# Antibody design against a Christensenella DUF2007 protein

An arginine projects from the last helix of this DUF2007 domain-containing protein from Christensenella, and in the starting model the antibody's light chain surrounds it with backbone hydrogen bonds.

Target sequence: MIPCRRQEILKTPSVQKFSEVKNFLASKQILCDYSIDYRCHTGKCGEMRHLYVRDADYTRACEALRVILGAG

Starting antibody Fv: VH: QVQLVQSGAEVKKPGASVKLSCKASGYTFTNYGIHWVRQAPGQSLEWLGWIKIKYDITQYSQKFQDRVTITRDTSARTSYMELSSLRSGDTAVYFCARASVRTPPRPFDYWGKGTLVTVSS VL: DIQMTQSPDSLAVSLGERATINCKSSQSLLSYYYKKNYLAWYQQKPGQPPKVLIYWASNRFSGVPDRFSASGSGTDFTLTISSLQAADVAVYYCHQYLLIRHTFGQGTKVEIK

Co-folded model of the target and the binder:
């Protein structure tokens, strides 16, 4: 099968927030994929976590994120 | 009094990058997100992305996600937007705007005056 | 992404008359969790940033004159200026903030006839 198209819904250096969001989306039956890259910004280096959902789940994921993260 | 003070106009050549700043004052910086929106001459508003200041969470327009990076420095009360691989179609006024993190979600209640970025040979 | 389409593109209205601007979204803007329509209206004058007028489809922001009103739900929304004044000459934009990826209408220019 051709790989499913996915959209990034979250990018954060916070392991805690990443895990909370990933677990919440899973509890709503929203499949997540993720990647981790290593980034250095002026004197600070660390991991950046990216969370993805399938295109078909994007609208549901957007609404769910506001429940767990607040708006902004 | 709420202010979003944006950096000055930029002139860039195609292929270069630009990094714009938006300094906030008059409110609790971590209680808001900062959104970046651009407007090409004579055209509509185009959302680029945003950062939730408290948690350093970013989300981007699909069109720009490979070229835009939004960051913040909480101690300086400043958000930055960097756009790379500039082309003439990137000529626009770039606004920062804030939105409250409180639910239910609300729109952008205060905007900076904008920064003109001109991309020309 | 949610596409936002305004009509008309431009509108000429005599002073003191009613101006009506429509906005359609490609999908419902009614939030599942909060039952609010995440639709805003902005006014933009030349050389200035946009200024918010309406949130949640129908709520006026503080300081916005009473002649501005708005209504609609789901996919169809309307901004009304009940008695047009010279200060209301501007471009008006609708804005959806239901999804992470925000979108705006193409704008409606309001002029004095």

Numbering is sequential along each chain. That arginine is target R66, and the light chain also covers the helix around it. The heavy chain meets the target's strand around K11 and its tail, G70 to G72. All structures here, and all verdicts on binding, come from computation rather than measurement.

## 1. Heavy-chain D56

What does heavy-chain D56→E do, where the CDR-H2 aspartate rests against target P13? Predicted binding is essentially unchanged, and the starting design remains the current lead. Glutamate keeps both the charge and the P13 contact.

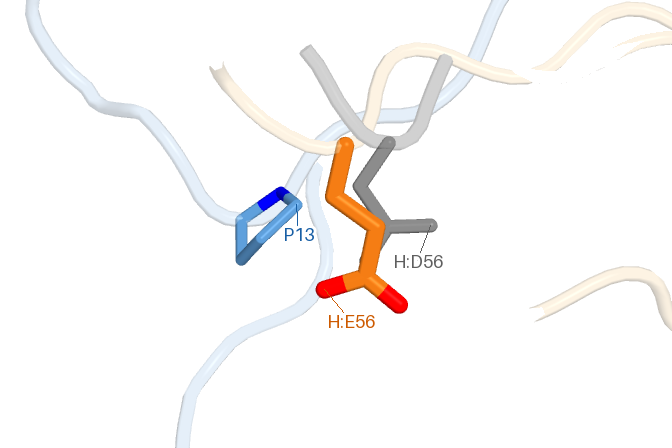
Heavy-chain D56→E beside target P13, with the old side chain gray, the new one orange and target residues blue. Here and below, any dashes link polar atoms that lie close in one sampled model; a bond that most other predictions lack is treated as absent in the text.

## 2. Heavy-chain W50 and T103, light-chain L98

Heavy-chain W50 and T103 lie against target G72 and G70, while light-chain L98 touches target E63 and hydrogen-bonds to R66 through its backbone. What follows from W50→Y, T103→E and L98→D together? The design is far inferior by the score, and no reliable bound structure emerges. Aspartate may repel target E63, but the substitutions cannot be judged separately.

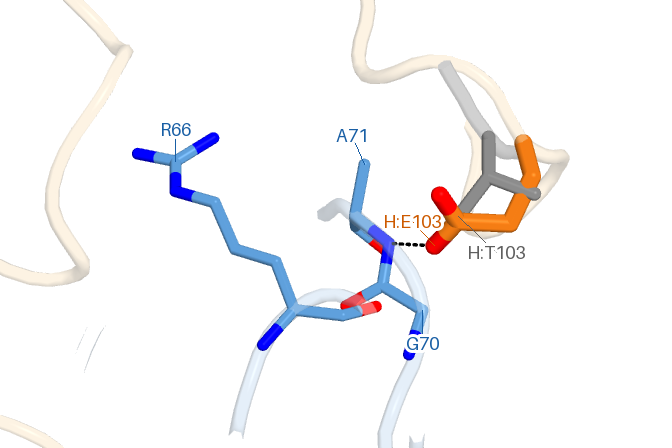
Heavy-chain T103→E with target R66, G70 and A71.

## 3. Heavy-chain K52

Heavy-chain K52 hydrogen-bonds to the backbone of target L69, so how does the charge reversal K52→E fare? Predicted binding stays about level, and the lead stands. Glutamate finds no lasting partner. Nearby contacts shift, with heavy-chain Y55 gaining target S14 and Y60 losing target K11, so gains may offset losses.

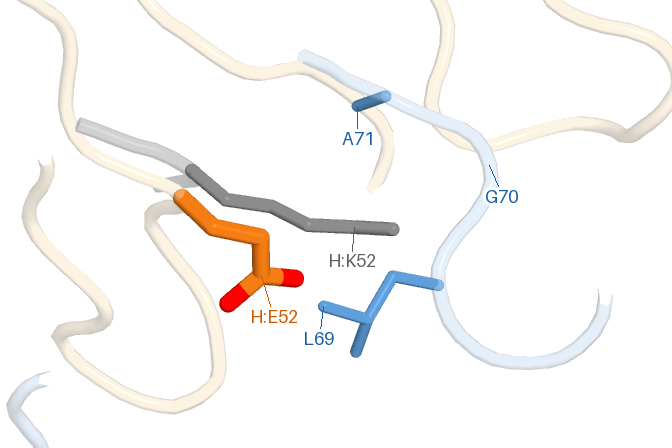
Heavy-chain K52→E with target L69, G70 and A71.

## 4. Heavy-chain S100

In CDR-H3, heavy-chain S100 pairs backbone to backbone with target G72. What happens with S100→L? Predicted binding is weaker, and the antibody cannot be placed with confidence. Leucine could make the same backbone bond, so its bulk may instead disturb the loop.

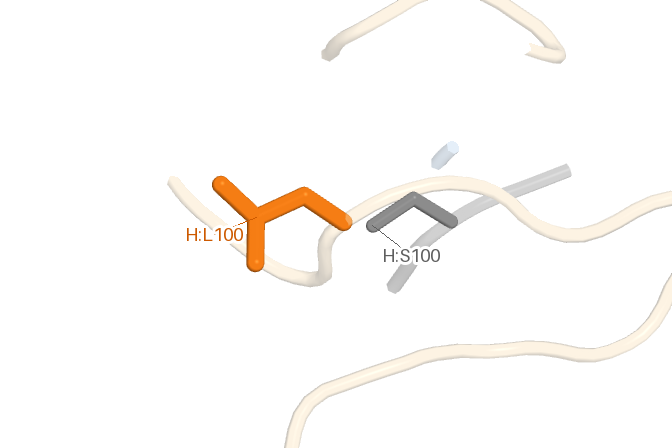
Heavy-chain S100→L, with no target residue close enough to be drawn.

## 5. Heavy-chain P105

How does the complex respond to heavy-chain P105→L, at a proline nestled against target R66 and A71? The substitution is predicted to destabilize it severely, leaving no dependable binding arrangement. The compact ring probably both fits between helix and tail and holds CDR-H3 in shape.

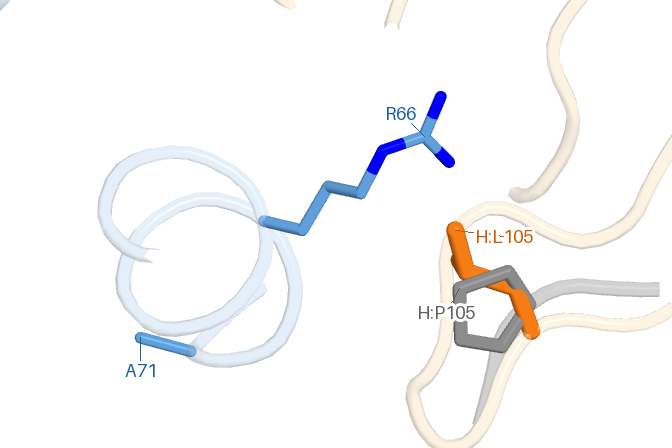
Heavy-chain P105→L with target R66 and A71.

## 6. Heavy-chain G33 and R102, light-chain Y33

Heavy-chain G33 and R102 only graze target G72 and A71, whereas light-chain Y33 covers target E63, A64 and V67. What comes of combining heavy-chain G33→S and R102→L with light-chain Y33→F? Predicted binding is much weaker, with no trustworthy placement. Crowding of the tail, the lost charge or the missing hydroxyl could each contribute.

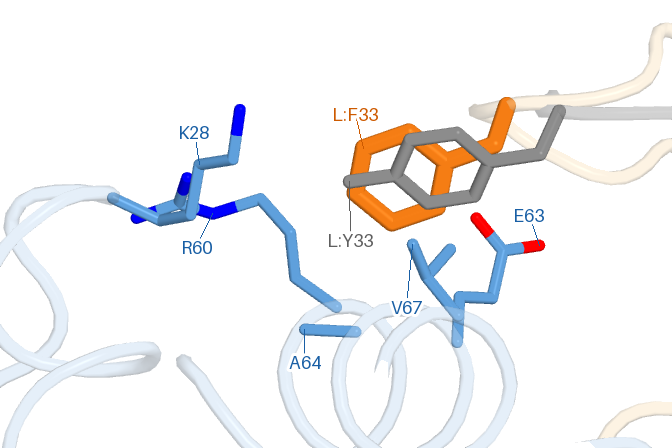
Light-chain Y33→F with target K28, R60, E63, A64 and V67.

## 7. Heavy-chain K52 and V101, light-chain I100

Heavy-chain K52 bonds to target L69, heavy-chain V101 touches target A71 and pairs with its backbone, and light-chain I100 contacts target I9, Y58 and C62. Where do K52→E, V101→G and I100→M take the design? The modelled interface improves, and this becomes the current lead.

Glutamate again lacks a steady partner, glycine skims the tail, and methionine settles against target C62 and L65. Light-chain Y34 also gains target V67. Since K52→E alone was neutral, extra room for the tail or methionine's flexible reach may explain the gain.

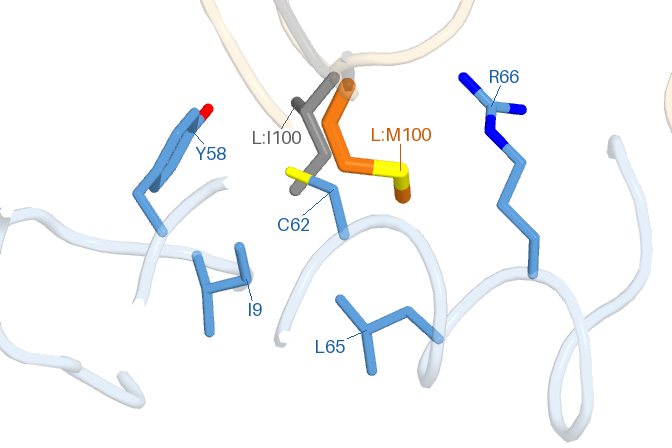
Light-chain I100→M with target I9, Y58, C62, L65 and R66.

## 8. Light-chain L30 and R101

Light-chain L30 brushes target E63, and light-chain R101 hydrogen-bonds to target Q7. What is the effect of L30→K with R101→F? The design is inferior by the score. Lysine stays marginal, and phenylalanine leans on target Y58 but cannot bond to Q7. Light-chain L99 also loses target C62 and R66, suggesting that CDR-L3 sits less well.

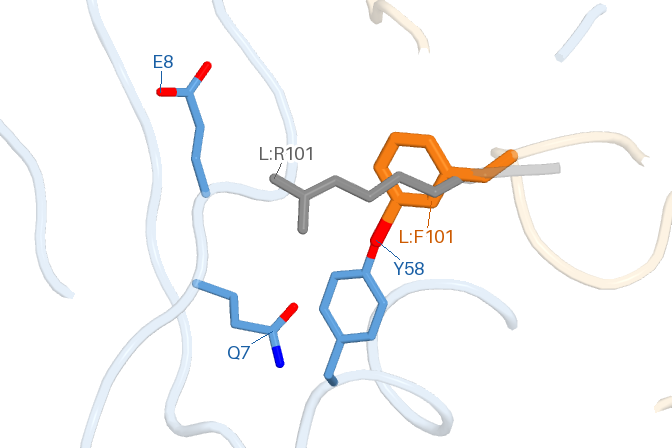
Light-chain R101→F with target Q7, E8 and Y58.

## 9. Heavy-chain S100, light-chain H102

What about heavy-chain S100→P, at the serine paired with target G72, together with light-chain H102→Q, at the fringe of target R66? Predicted binding is stronger, and both are carried forward. Each new residue touches the target only lightly, so contacts do not explain the gain. Proline may set the loop's shape without leucine's bulk, though its effect is not isolated.

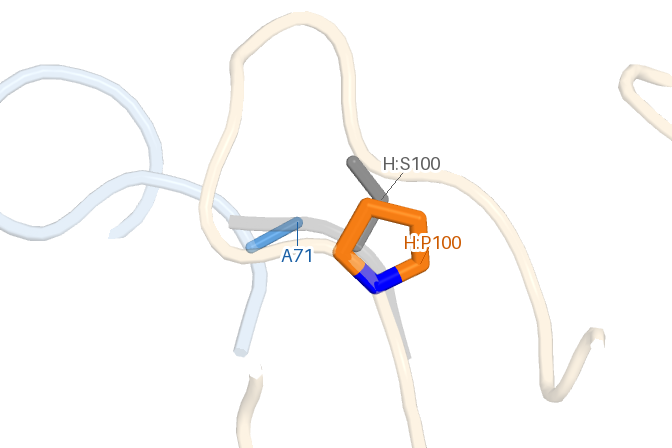
Heavy-chain S100→P beside target A71.

## 10. Heavy-chain G101

Heavy-chain G101 skims target G70, A71 and G72. How does G101→I compare? The modelled interface deteriorates sharply. Isoleucine only brushes target L69 and G70, while heavy-chain H35 and Q59 lose hydrogen bonds to the backbones of target G72 and E8. The starting valine was accommodated, but this larger branched side chain probably displaces the tail.

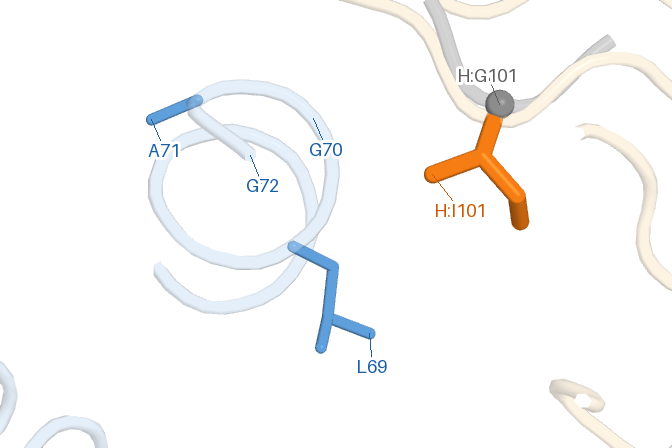
Heavy-chain G101→I with target L69, G70, A71 and G72.

## 11. Light-chain Y32 and L98

Light-chain Y32 bonds through its backbone to target E63, which light-chain L98 also touches. What do Y32→L and L98→P bring? They are predicted to destabilize the complex greatly. The new leucine loses the bond, proline lies against target R66 instead, and light-chain Q27 releases target T59. Light-chain S31 picks up E63, apparently without making up for the altered fit.

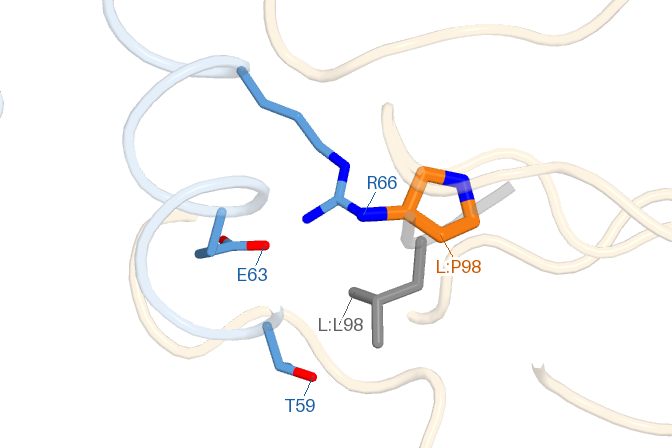
Light-chain L98→P with target T59, E63 and R66.

## 12. Light-chain L99

Light-chain L99 sits against target Y58, T59 and C62, its backbone bonded to R66. What does L99→Y make of this patch? Predicted binding is far weaker. Tyrosine keeps the other partners but loses Y58, and light-chain Q27 and Y34 lose target T59 and V67. The large, flat ring probably fits the helix less snugly than leucine.

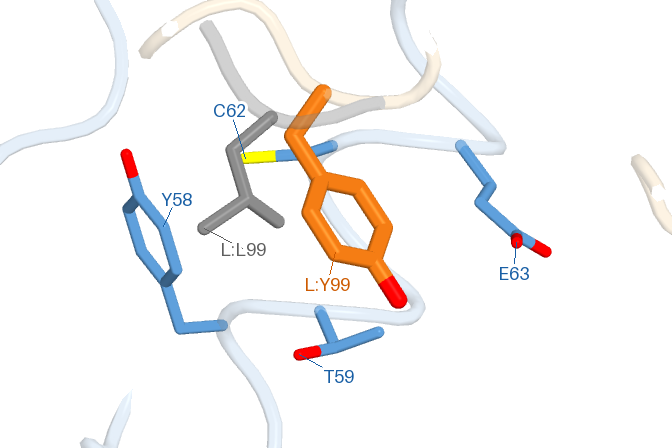
Light-chain L99→Y with target Y58, T59, C62 and E63.

## 13. Heavy-chain G33 and I57, light-chain Y33

Heavy-chain G33 borders target G72, heavy-chain I57 contacts target L10 and L69, and light-chain Y33 covers the helix around target A64. How do heavy-chain G33→L and I57→F fare with light-chain Y33→F? The design is far inferior by the score and has no convincing bound structure. Added bulk may crowd the target, but design 6 also replaced the same glycine and tyrosine, and the cause remains unresolved.

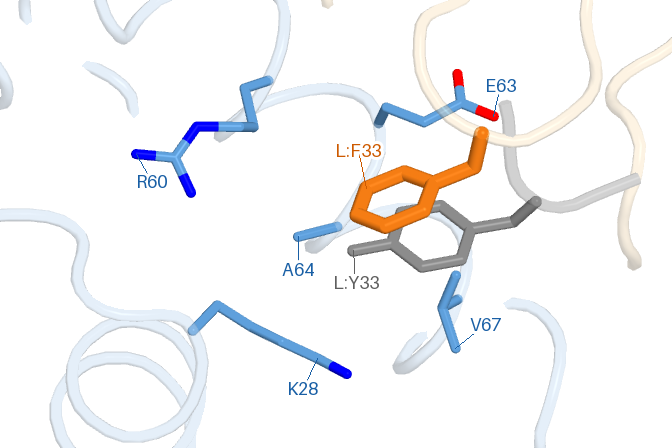
Light-chain Y33→F with target K28, R60, E63, A64 and V67.

## 14. Heavy-chain R102, light-chain Y33 and Q102

Heavy-chain R102 grazes the target's tail, light-chain Y33 spans target E63, A64 and V67, and light-chain Q102 brushes target R66. What results from heavy-chain R102→A with light-chain Y33→L and Q102→A? The modelled interface deteriorates. Neither alanine holds a contact, and leucine keeps only E63. Light-chain Y34 and M100 lose target V67 and C62, so thinner coverage of the helix is a plausible cause.

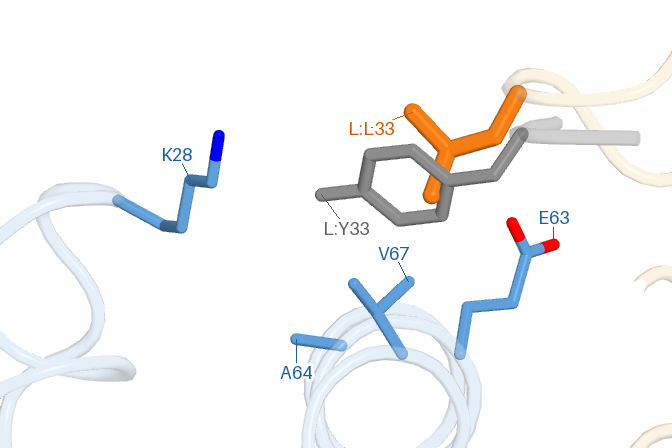
Light-chain Y33→L with target K28, E63, A64 and V67.

## 15. Heavy-chain D56

What does heavy-chain D56→E, beside target P13, do in the current lead? This time it is predicted to stabilize the complex, and it is retained. Glutamate touches P13 just as aspartate did, so contacts offer no explanation. Set against design 1, the result suggests that a substitution's value can depend on the surrounding sequence.

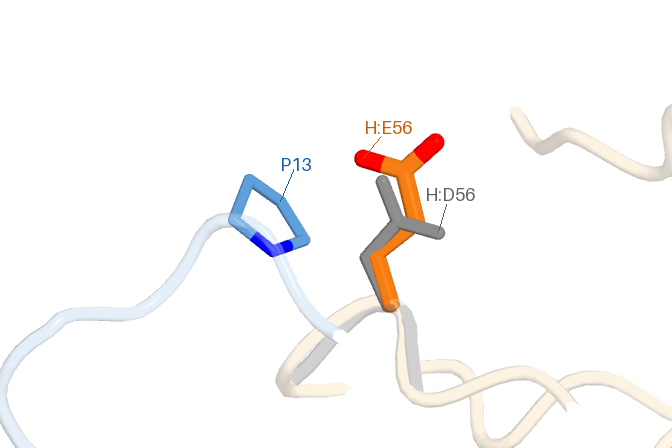
Heavy-chain D56→E beside target P13.

## 16. Light-chain N59

Light-chain N59, in CDR-L2, has no regular contact with the target. What difference does N59→T make? The design is superior by the score and takes over as the current lead. Threonine makes no steady contact either, so any benefit is presumably indirect.

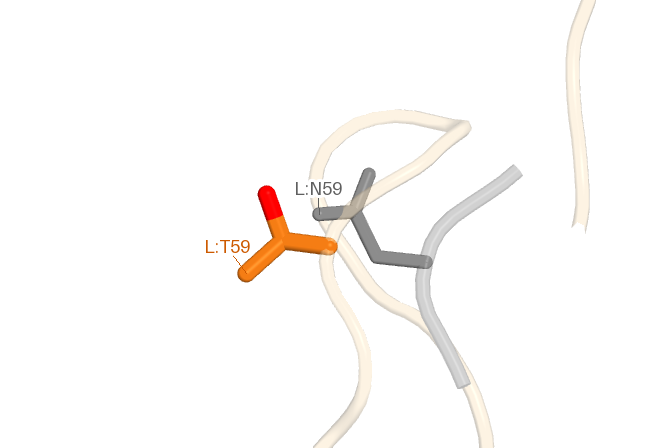
Light-chain N59→T, with no target residue near enough to be drawn.

## 17. Heavy-chain T58 and T103, light-chain L98

Heavy-chain T58 holds target K11 through backbone and side chain, heavy-chain T103 now touches target V67, and light-chain L98 meets target E63 and R66. What happens with T58→K, T103→K and L98→D? Predicted binding is much weaker, and no credible arrangement appears. Lysine beside target K11 and aspartate beside E63 could both repel, although neither is tested alone.

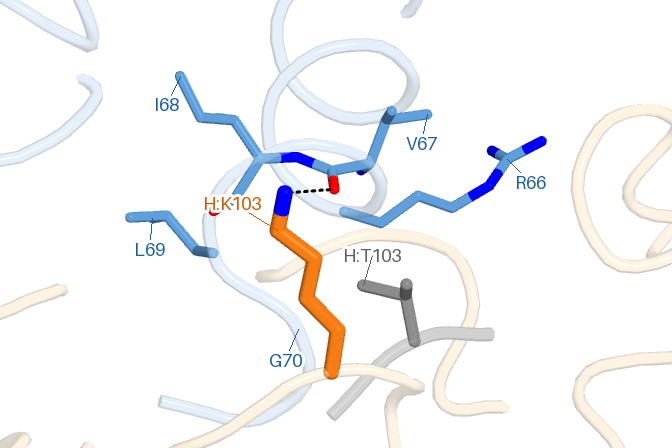
Heavy-chain T103→K with target R66, V67, I68, L69 and G70.

## What this target wants

Design 16 is the best overall, with a confidently modelled interface and far stronger predicted binding than the start. It carries heavy-chain K52→E, D56→E, S100→P and V101→G, plus light-chain N59→T, I100→M and H102→Q.

Final sequence: VH: QVQLVQSGAEVKKPGASVKLSCKASGYTFTNYGIHWVRQAPGQSLEWLGWIEIKYEITQYSQKFQDRVTITRDTSARTSYMELSSLRSGDTAVYFCARAPGRTPPRPFDYWGKGTLVTVSS VL: DIQMTQSPDSLAVSLGERATINCKSSQSLLSYYYKKNYLAWYQQKPGQPPKVLIYWASTRFSGVPDRFSASGSGTDFTLTISSLQAADVAVYYCHQYLLMRQTFGQGTKVEIK

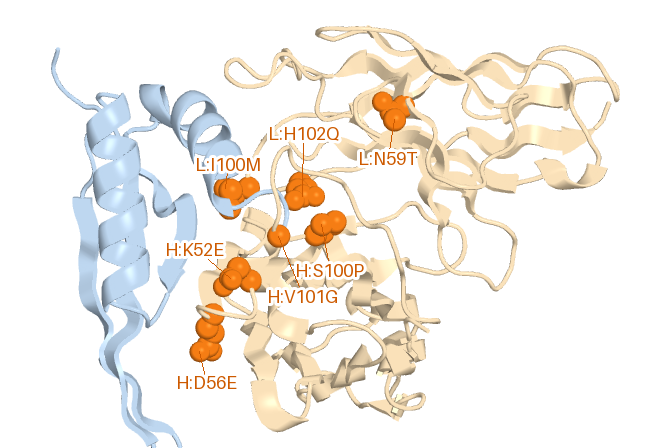
The final complex, with the target pale blue, the binder pale orange and side chains that differ from the start as orange spheres.

Along the helix, the predictions favor light-chain backbone at 97 to 99 bonded to target R66, with leucine rather than tyrosine at 99. The best design adds flexible light-chain M100 against target C62 and L65, and keeps light-chain L98, broad Y33 and hydrogen-bonding R101, whose replacements were tested only in groups.

At the tail, they favor compact residues and a shaped loop: heavy-chain G101 and P105, with G33 and P100 pairing with the backbone of target G72 in the final model. Along the strand, polar heavy-chain T58 and Q59 supply hydrogen bonds while nonpolar I57 covers target L10.

The clearest things to avoid, by these predictions, are leucine at heavy-chain 100 or 105, isoleucine at heavy-chain 101 and tyrosine at light-chain 99. More tentatively, they disfavor placing like charges beside target E63 and K11.